# Designing a minibinder for a CarD-like/TRCF protein

The target was the CarD-like/TRCF RNAP-interacting domain-containing protein of Amedibacterium intestinale.

Target sequence: MPEVGDIVLYRLVVSEFYGIEKEKKNSFCKIRSLEGDGCEFKVPYENVSIHMRTIPNTNELEELLNSLKEMHLYQITRTAVDKICRPVINSFDMEEWMHLLLSLFADKKRAGREKRKFSQKEAMYYHILMQRFISIFSYVLKKDNMQIEKMLLDKLEAAT

Starting binder: NDGLTIKEQLIEIAKDFDIYAQAIAVKLKDAAKSGSKAVKKAKNDFMKASNYILDQIELAANKQ

Here is the predicted structure of the unmutated complex.
């Protein structure tokens, strides 16, 4: 269980757990987003275990990037986009997130070469995952969002 | 098993809401990078409101 003062992932956003507040018969955890301008939330204490996770360290992120070369791309047909993507988006598994991101990236490249539209649903899931990784990598590696986005795109390009 | 309990239904609703809230948040965060104070406020208000709604659905699920 995270403690007050810990840096965590709350609903997969890099955040600070900075206090506990009691209001009548309810307890709340005070959470501040560390993405950009510091949006603050009060979260019911009983929901903490559902959504709060430890933040990965540098070694875990480096291992994740190194795993890209071992991933086998899968195809995401237009009729199966939600069925394939939703469980991954809702999971807490960074390897599953990266595997899906790589597969979406490959389809995005193929769509561009074939002059067809990358679907709105695929684009939605792609942008959710890219933003999720940009935020996590940027905080852990202490680099700005533009540097991280370029690094991620380079790694994804090399693996497709 | 095709039948979901009320608790399971509420949890699935929260998961659905969360995905679309994340998609909207990505777009709002993008717009806020170059946007006015009003756009940055709208982004923060959306993030707080969506979190509150998710919490209420999940609390209701836990009472089932």
């Amino acid at each position: 269980m995270p403690e007050v003062g810990d840096i965590v992932l709350y609903r997969l956003v890099v955040s600070e757990f900075y206090g506990i507040e009691k209001e009548k018969k309810n307890s709340f955890c005070k959470i501040r987003s560390l993405e950009g301008d510091g949006c603050e939330f009060k979260v019911p204490y009983e929901n903490v275990s559902i959504h709060m996770r430890t933040i990965p360290n540098t070694n875990e992120l480096e291992e994740l990037l190194n795993s890209l070369k071992e991933m086998h791309l899968y195809q995401i047909t237009r009729t199966a986009v939600d069925k394939i993507c939703r469980p991954v988006i809702n999971s807490f598994d960074m390897e599953e997130w990266m595997h899906l991101l790589l597969s979406l990236f490959a389809d995005k490249k193929r769509a561009g070469r074939e002059k067809r539209k990358f679907s709105q649903k695929e684009a939605m899931y792609y942008h959710i995952l890219m933003q999720r990784f940009i935020s996590i990598f940027s905080y852990v590696l202490k680099k700005d969002n533009m540097q991280i986005e370029k690094m991620l795109l380079d790694k994804l390009e090399a693996a497709t | 098993n095709d039948g979901l309990t009320i608790k399971e239904q509420l949890i699935e609703i929260a998961k659905d809401f969360d995905i679309y809230a994340q998609a909207i948040a990505v777009k709002l965060k993008d717009a806020a990078k170059s946007g006015s104070k009003a756009v940055k406020k709208a982004k923060n208000d959306f993030m707080k409101a969506s979190n509150y709604i998710l919490d209420q659905i999940e609390l209701a699920a836990n009472k089932q």

All structures and effects on binding described here were computed, not measured.

## The binder helices opposite target R86 and R11

The first candidate, I19M/M47V, was predicted to bind more weakly than the starting design, which served as the baseline. Binder I19 had rested against target R86, I89 and N90, and methionine exchanged N90 for Y125. At binder position 47, the shorter valine left target F41 and only grazed R11. Binder V26 also lost target H127 and I128, suggesting poorer packing overall.

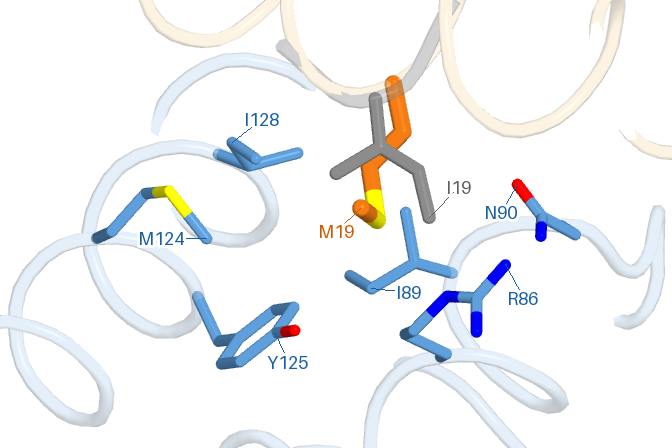
I19M near target R86, I89, N90 and Y125, with the old side chain gray, the new one orange and target residues blue. Only one of the repeated predictions is pictured each time, with dashes for its possible hydrogen bonds; only those that persist from model to model count as bonds in the text.

Q22V/N51I was predicted to disfavor binding. Valine kept binder Q22's contact with target I128 but could not make its hydrogen bond to R132. Isoleucine at 51 packed against target Y10, R11 and F41, but gave up asparagine's hydrogen bond to R11. The added nonpolar contact apparently did not repay the polar losses.

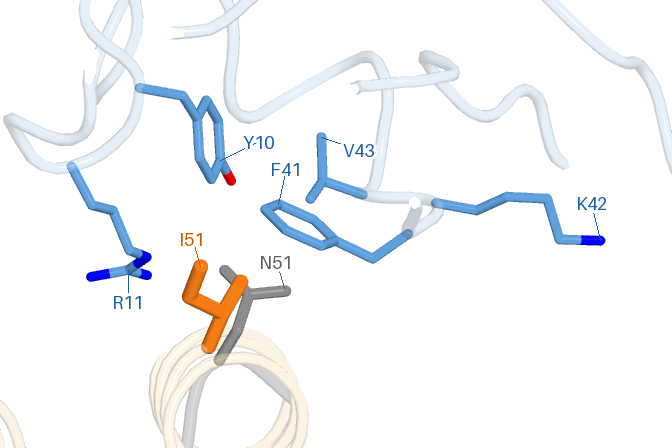
N51I beside target Y10, R11 and F41.

The modeled complex suggested that A25I/N51D tightened binding. Binder A25 had made no lasting contact, whereas the larger isoleucine reached target L12. Aspartate at 51 stayed against target F41, hydrogen-bonded to Y10 and formed a salt bridge with R11. Either mutation could have helped, and both entered the baseline.

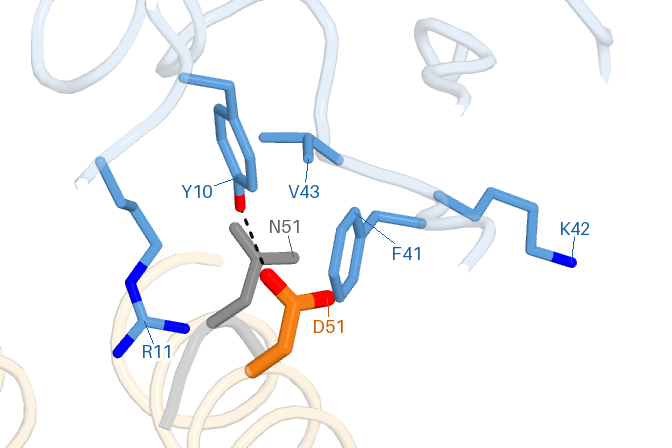
N51D among target Y10, R11 and F41.

D16I/K48H left the binder's predicted hold much looser. Isoleucine still touched target R86 but lacked the charge for binder D16's salt bridge, a plausible cost. Histidine at 48 lay against target F41, where lysine had met C39.

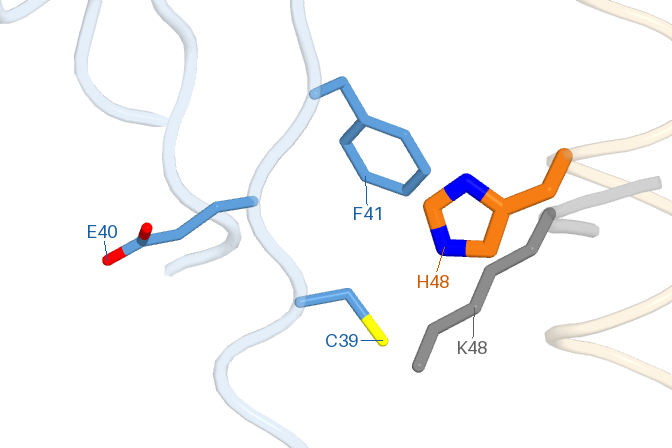
K48H near target C39, E40 and F41.

## Contacts around target M124, E46 and H51

According to the prediction, Y20F/N62K bound worse than the baseline. Binder Y20 had packed against target M124, while phenylalanine, lacking only the hydroxyl, kept no stable contact. Lysine at 62 gained a salt bridge to target E46 but lost asparagine's hydrogen bond to N47. A new charge pair was thus no guarantee of improvement.

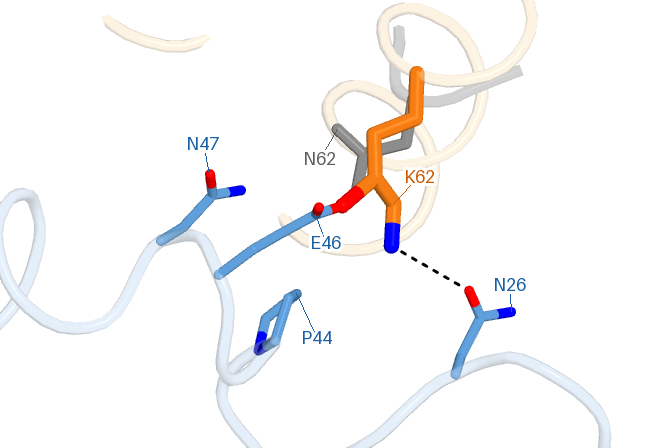
N62K beside target E46 and N47.

Modeling suggested that, upon K33E/S50P, the binder lost much of its affinity, and no reliable binding arrangement emerged. Binder S50 had hydrogen-bonded to target R11, and proline would both remove that hydroxyl and strain the helix. Glutamate at 33 might also have repelled target E149, which lysine had brushed.

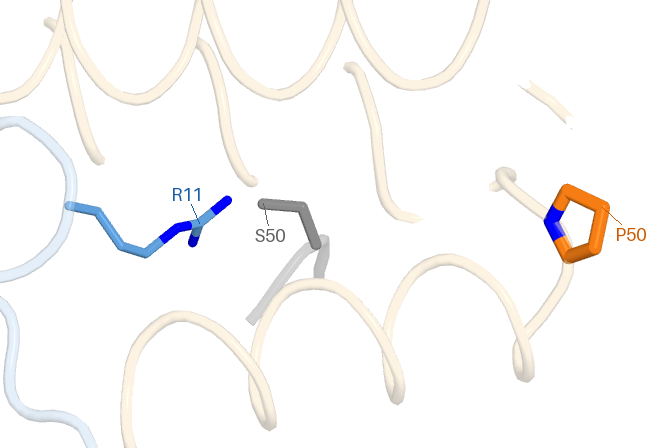
S50P near target R11, with the variant superimposed on the earlier design's pose.

The modeled interaction of K33P/E58Q lost strength against the baseline. Glutamine reproduced binder E58's packing on target N47 and H51, along with its hydrogen bond to H51. Proline at 33 lost only a marginal contact with target E149. These contacts explained little, though proline may have disturbed helix 1.

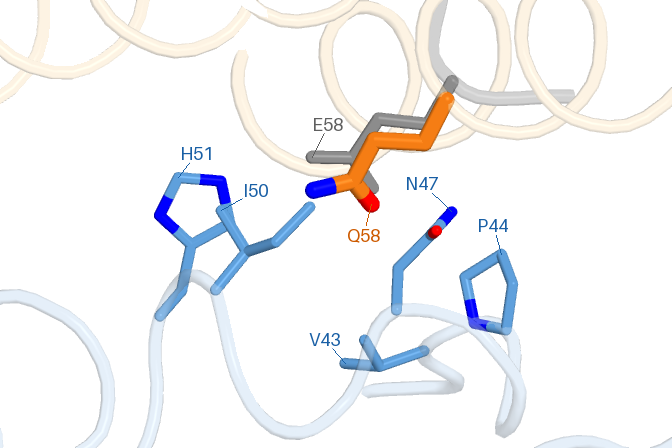
E58Q next to target N47, I50 and H51.

Q22N/E58Q was predicted to disfavor binding strongly. Asparagine, one carbon shorter than binder Q22, still touched target I128 but lost L12 and the hydrogen bond to R132. This time glutamine at 58 only skimmed target N47 and I50, without bonding to H51. Together with the earlier valine, this suggested that position 22 needed both length and a polar tip.

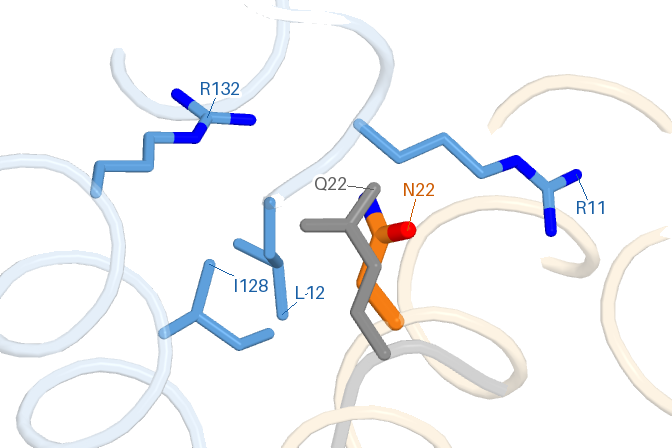
Q22N near target L12, I128 and R132.

The prediction for K29F/N62K indicated far looser binding, with no dependable placement on the target. Binder K29 had paired with target E35 and leaned on Q131, where a rigid aromatic ring may have fitted poorly. N62K, which replaced the hydrogen-bond partner of target N47, had already appeared in a weaker candidate and could have shared the blame.

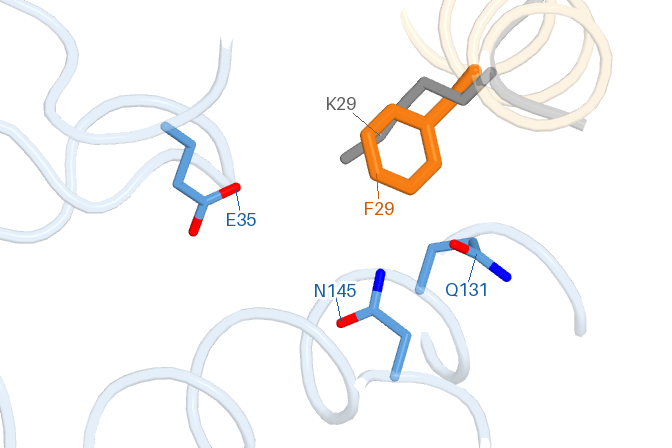
K29F near target E35, Q131 and N145.

E58Y/N62Q left the predicted hold about as it was. Tyrosine lost binder E58's hydrogen bond to target H51 but spread over N47, I50 and H51. Glutamine at 62 hydrogen-bonded to target E46, where asparagine had bonded to N47. These exchanges may have balanced out, and neither mutation was kept.

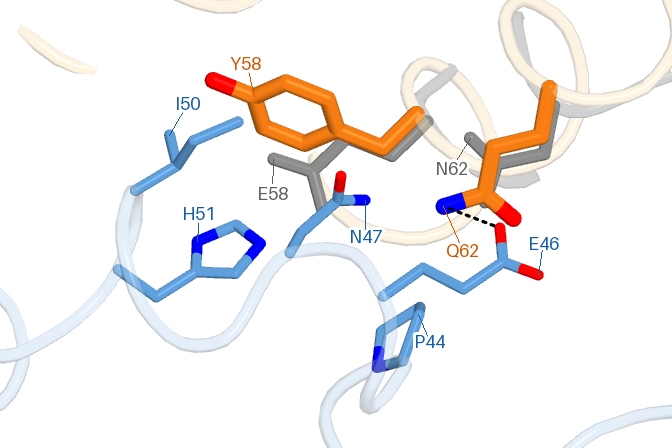
E58Y and N62Q beside target E46, N47, I50 and H51.

## Packing against target I89, I50 and P44

I19D/E58T was predicted to bind far worse than the baseline, and its position on the target was uncertain. Binder I19 had nestled against target R86, I89 and M124, a largely nonpolar setting where a carboxylate would probably be costly to bury. Threonine at 58 may also have been too short to reach target H51 as glutamate had.

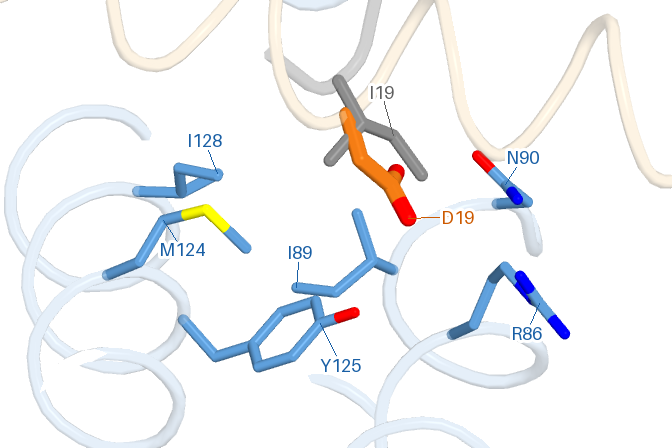
I19D among target R86, I89 and M124.

Modeling suggested a large loss of affinity upon A23M/S50Q. Methionine met target M124, just as binder A23 had, so its bulk brought no new partner. Glutamine at 50 lost serine's hydrogen bond to target R11. That arginine also left binder D18 to pair with D55 and E58, hinting that the larger side chains had rearranged the interface.

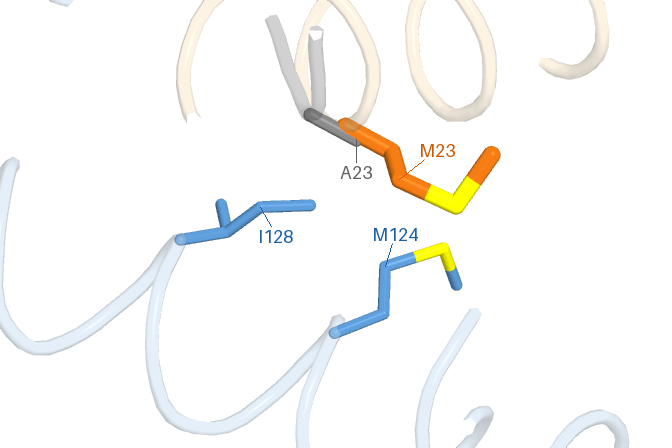
A23M beside target M124 and I128.

The predicted interaction of I11E/E12L was much weaker, and the model could not place the binder with confidence. Binder I11 had packed on target I50, whereas binder E12 had no consistent partner. Putting a charge into the isoleucine contact was therefore the likelier cause.

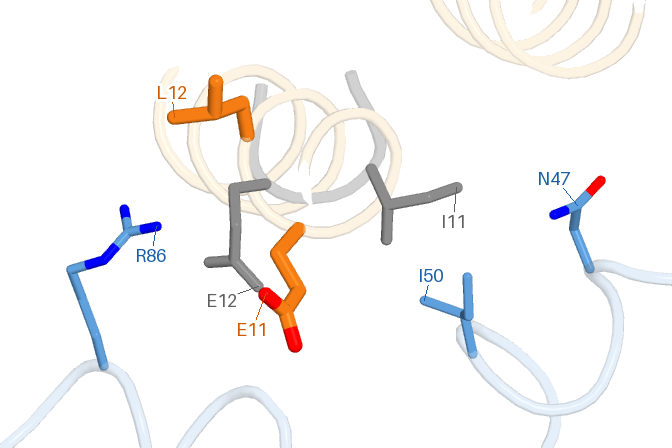
I11E and E12L near target N47, I50 and R86, with the variant superimposed on the earlier design's pose.

K43N/L59K was predicted to disfavor binding. Binder K43 had only grazed target D37, so asparagine gave up little by making no contact. Binder L59, however, had covered target F28 and P44, and lysine engaged neither. Those nonpolar rings probably suited leucine better. The hydrogen bond from binder N62 to target N47 also disappeared.

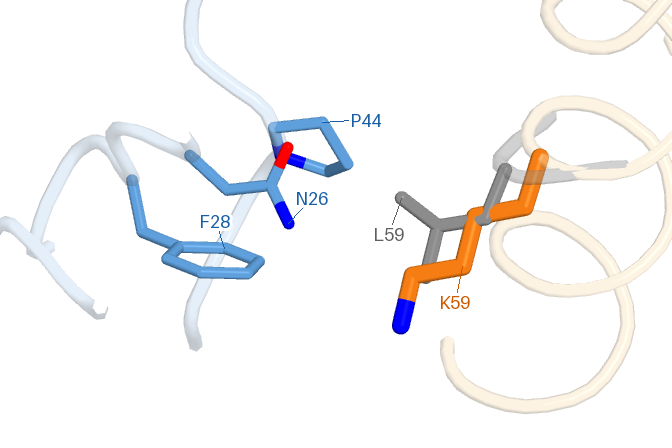
L59K near target N26, F28 and P44.

The modeled complex suggested that D16E/D55P greatly loosened binding. Glutamate preserved binder D16's salt bridge to target R86, and proline touched target P44 as binder D55 had. Proline lacks the backbone NH that a helix relies on, however, and may have distorted helix 2. Consistent with that, nearby binder D51 lost its hydrogen bond to target Y10.

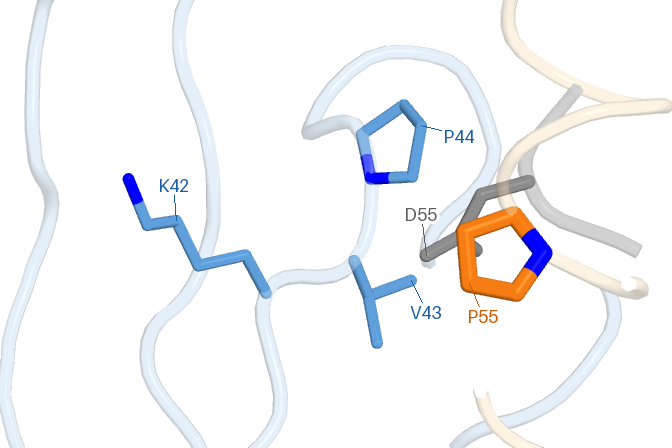
D55P beside target K42, V43 and P44.

## Around target Q131, Y10 and K42

K29M/D51S left the predicted hold tighter than the baseline's. Methionine kept binder K29's packing on target Q131 without the salt bridge to E35. Serine at 51 likewise gave up the bridge to target R11, while retaining the Y10 hydrogen bond and F41 contact. Binder V26 now reached target L12, and binder M47 made a backbone hydrogen bond with R11. A better fit may have outweighed the lost charge pairs, and both mutations joined the baseline.

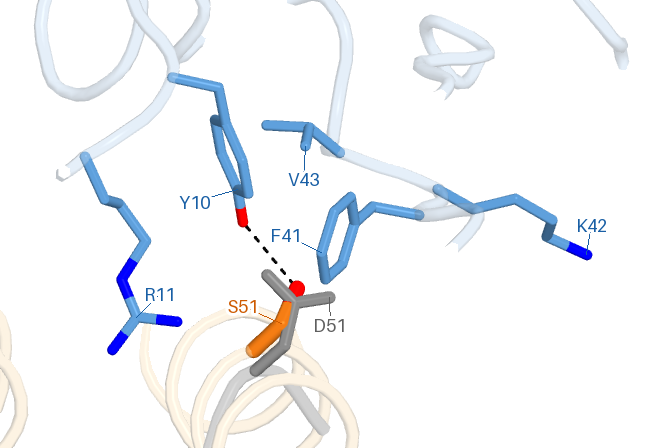
D51S among target Y10, R11 and F41.

According to the prediction, K15E/Q22L bound far worse, with no convincing docked structure. Binder Q22 had packed against target R11, L12 and I128 and hydrogen-bonded to R132, a bond leucine cannot make. That fitted the earlier results at position 22, although reversing the charge of binder K15, beside target N90, may also have hurt.

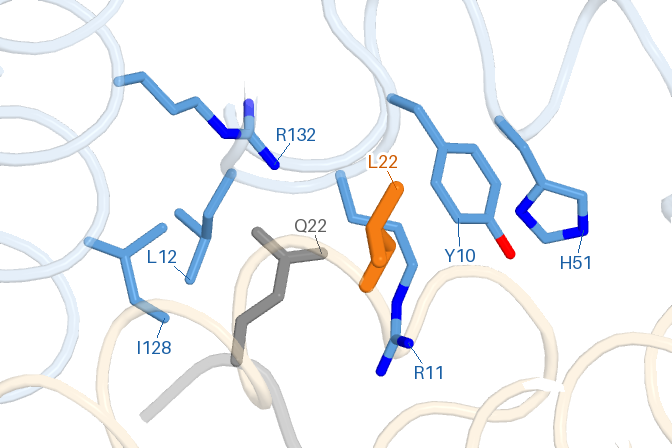
Q22L near target R11, L12, I128 and R132, with the variant superimposed on the earlier design's pose.

Modeling suggested that, upon S51D/D55N, the binder roughly retained its affinity. Aspartate at 51 made the same contacts as serine with target Y10 and F41. Asparagine at 55 stayed on target P44 and added a hydrogen bond to the backbone of K42. Binder K7 and K33 formed salt bridges with target E46 and E149, respectively. The contacts did not explain the lack of a gain, and the baseline stayed unchanged.

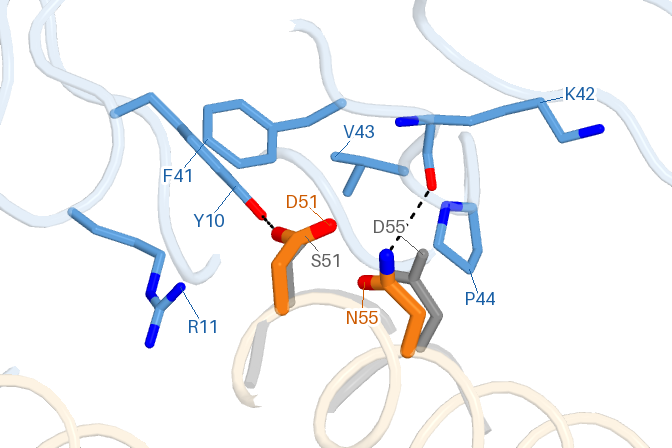
S51D and D55N near target Y10, F41, K42 and P44.

The predicted interaction of E12L/D55N gained strength over the baseline. Asparagine again kept binder D55's contact with target P44 and bonded to the K42 backbone, plausibly because its amide can donate a hydrogen bond. Binder E12 had only brushed target R86, and leucine made no regular contact, so any benefit there was probably indirect. Binder Y20 gained a hydrogen bond to target R86, binder K33 paired with E149, and binder M47 reached C39. Both mutations were kept, though neither had been tested alone.

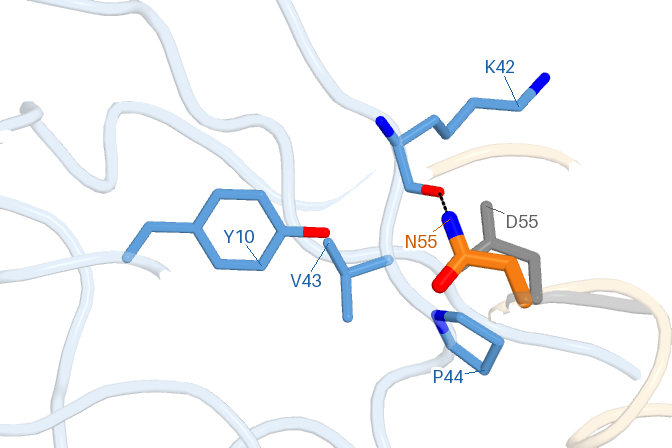
D55N beside target K42, V43 and P44.

## The assembled interface

That candidate was the best overall. It differed from the start by E12L/A25I/K29M/N51S/D55N and was predicted to bind far better, with a confidently modeled interface.

Final binder: NDGLTIKEQLILIAKDFDIYAQAIIVKLMDAAKSGSKAVKKAKNDFMKASSYILNQIELAANKQ

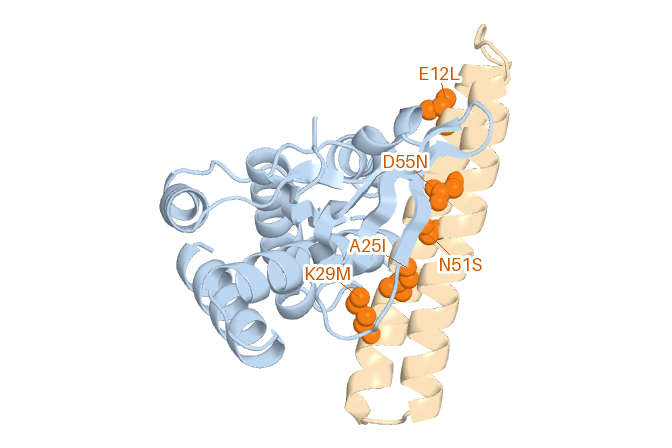
The final complex, with the target pale blue, the binder pale orange and side chains that differ from the start as orange spheres.

## What this target wants from a binder

Because mutations came in pairs, each preference is an inference. On binder helix 1, the predictions favored an acid at 16 for target R86, isoleucine at 19 against I89 and M124, and tyrosine at 20 and a small residue at 23 beside M124. Glutamine at 22 had the reach and polarity for target R132. Nonpolar side chains suited 11, 25, 26 and 29, facing target I50, L12, I128 and Q131, respectively.

On binder helix 2, the predictions favored small polar residues at 50 and 51 for target R11 and Y10, asparagine at 55 for the K42 backbone, and leucine at 59 over F28 and P44. Positions 58 and 62 allowed some variation, with tyrosine and glutamine tolerated together.

The predictions argued against helical prolines, charges at the nonpolar positions 11, 19 and 59, larger residues at 23 and 50, phenylalanine at 29 and lysine at 62. Overall, they favored close packing and well-placed hydrogen bonds over simply adding salt bridges.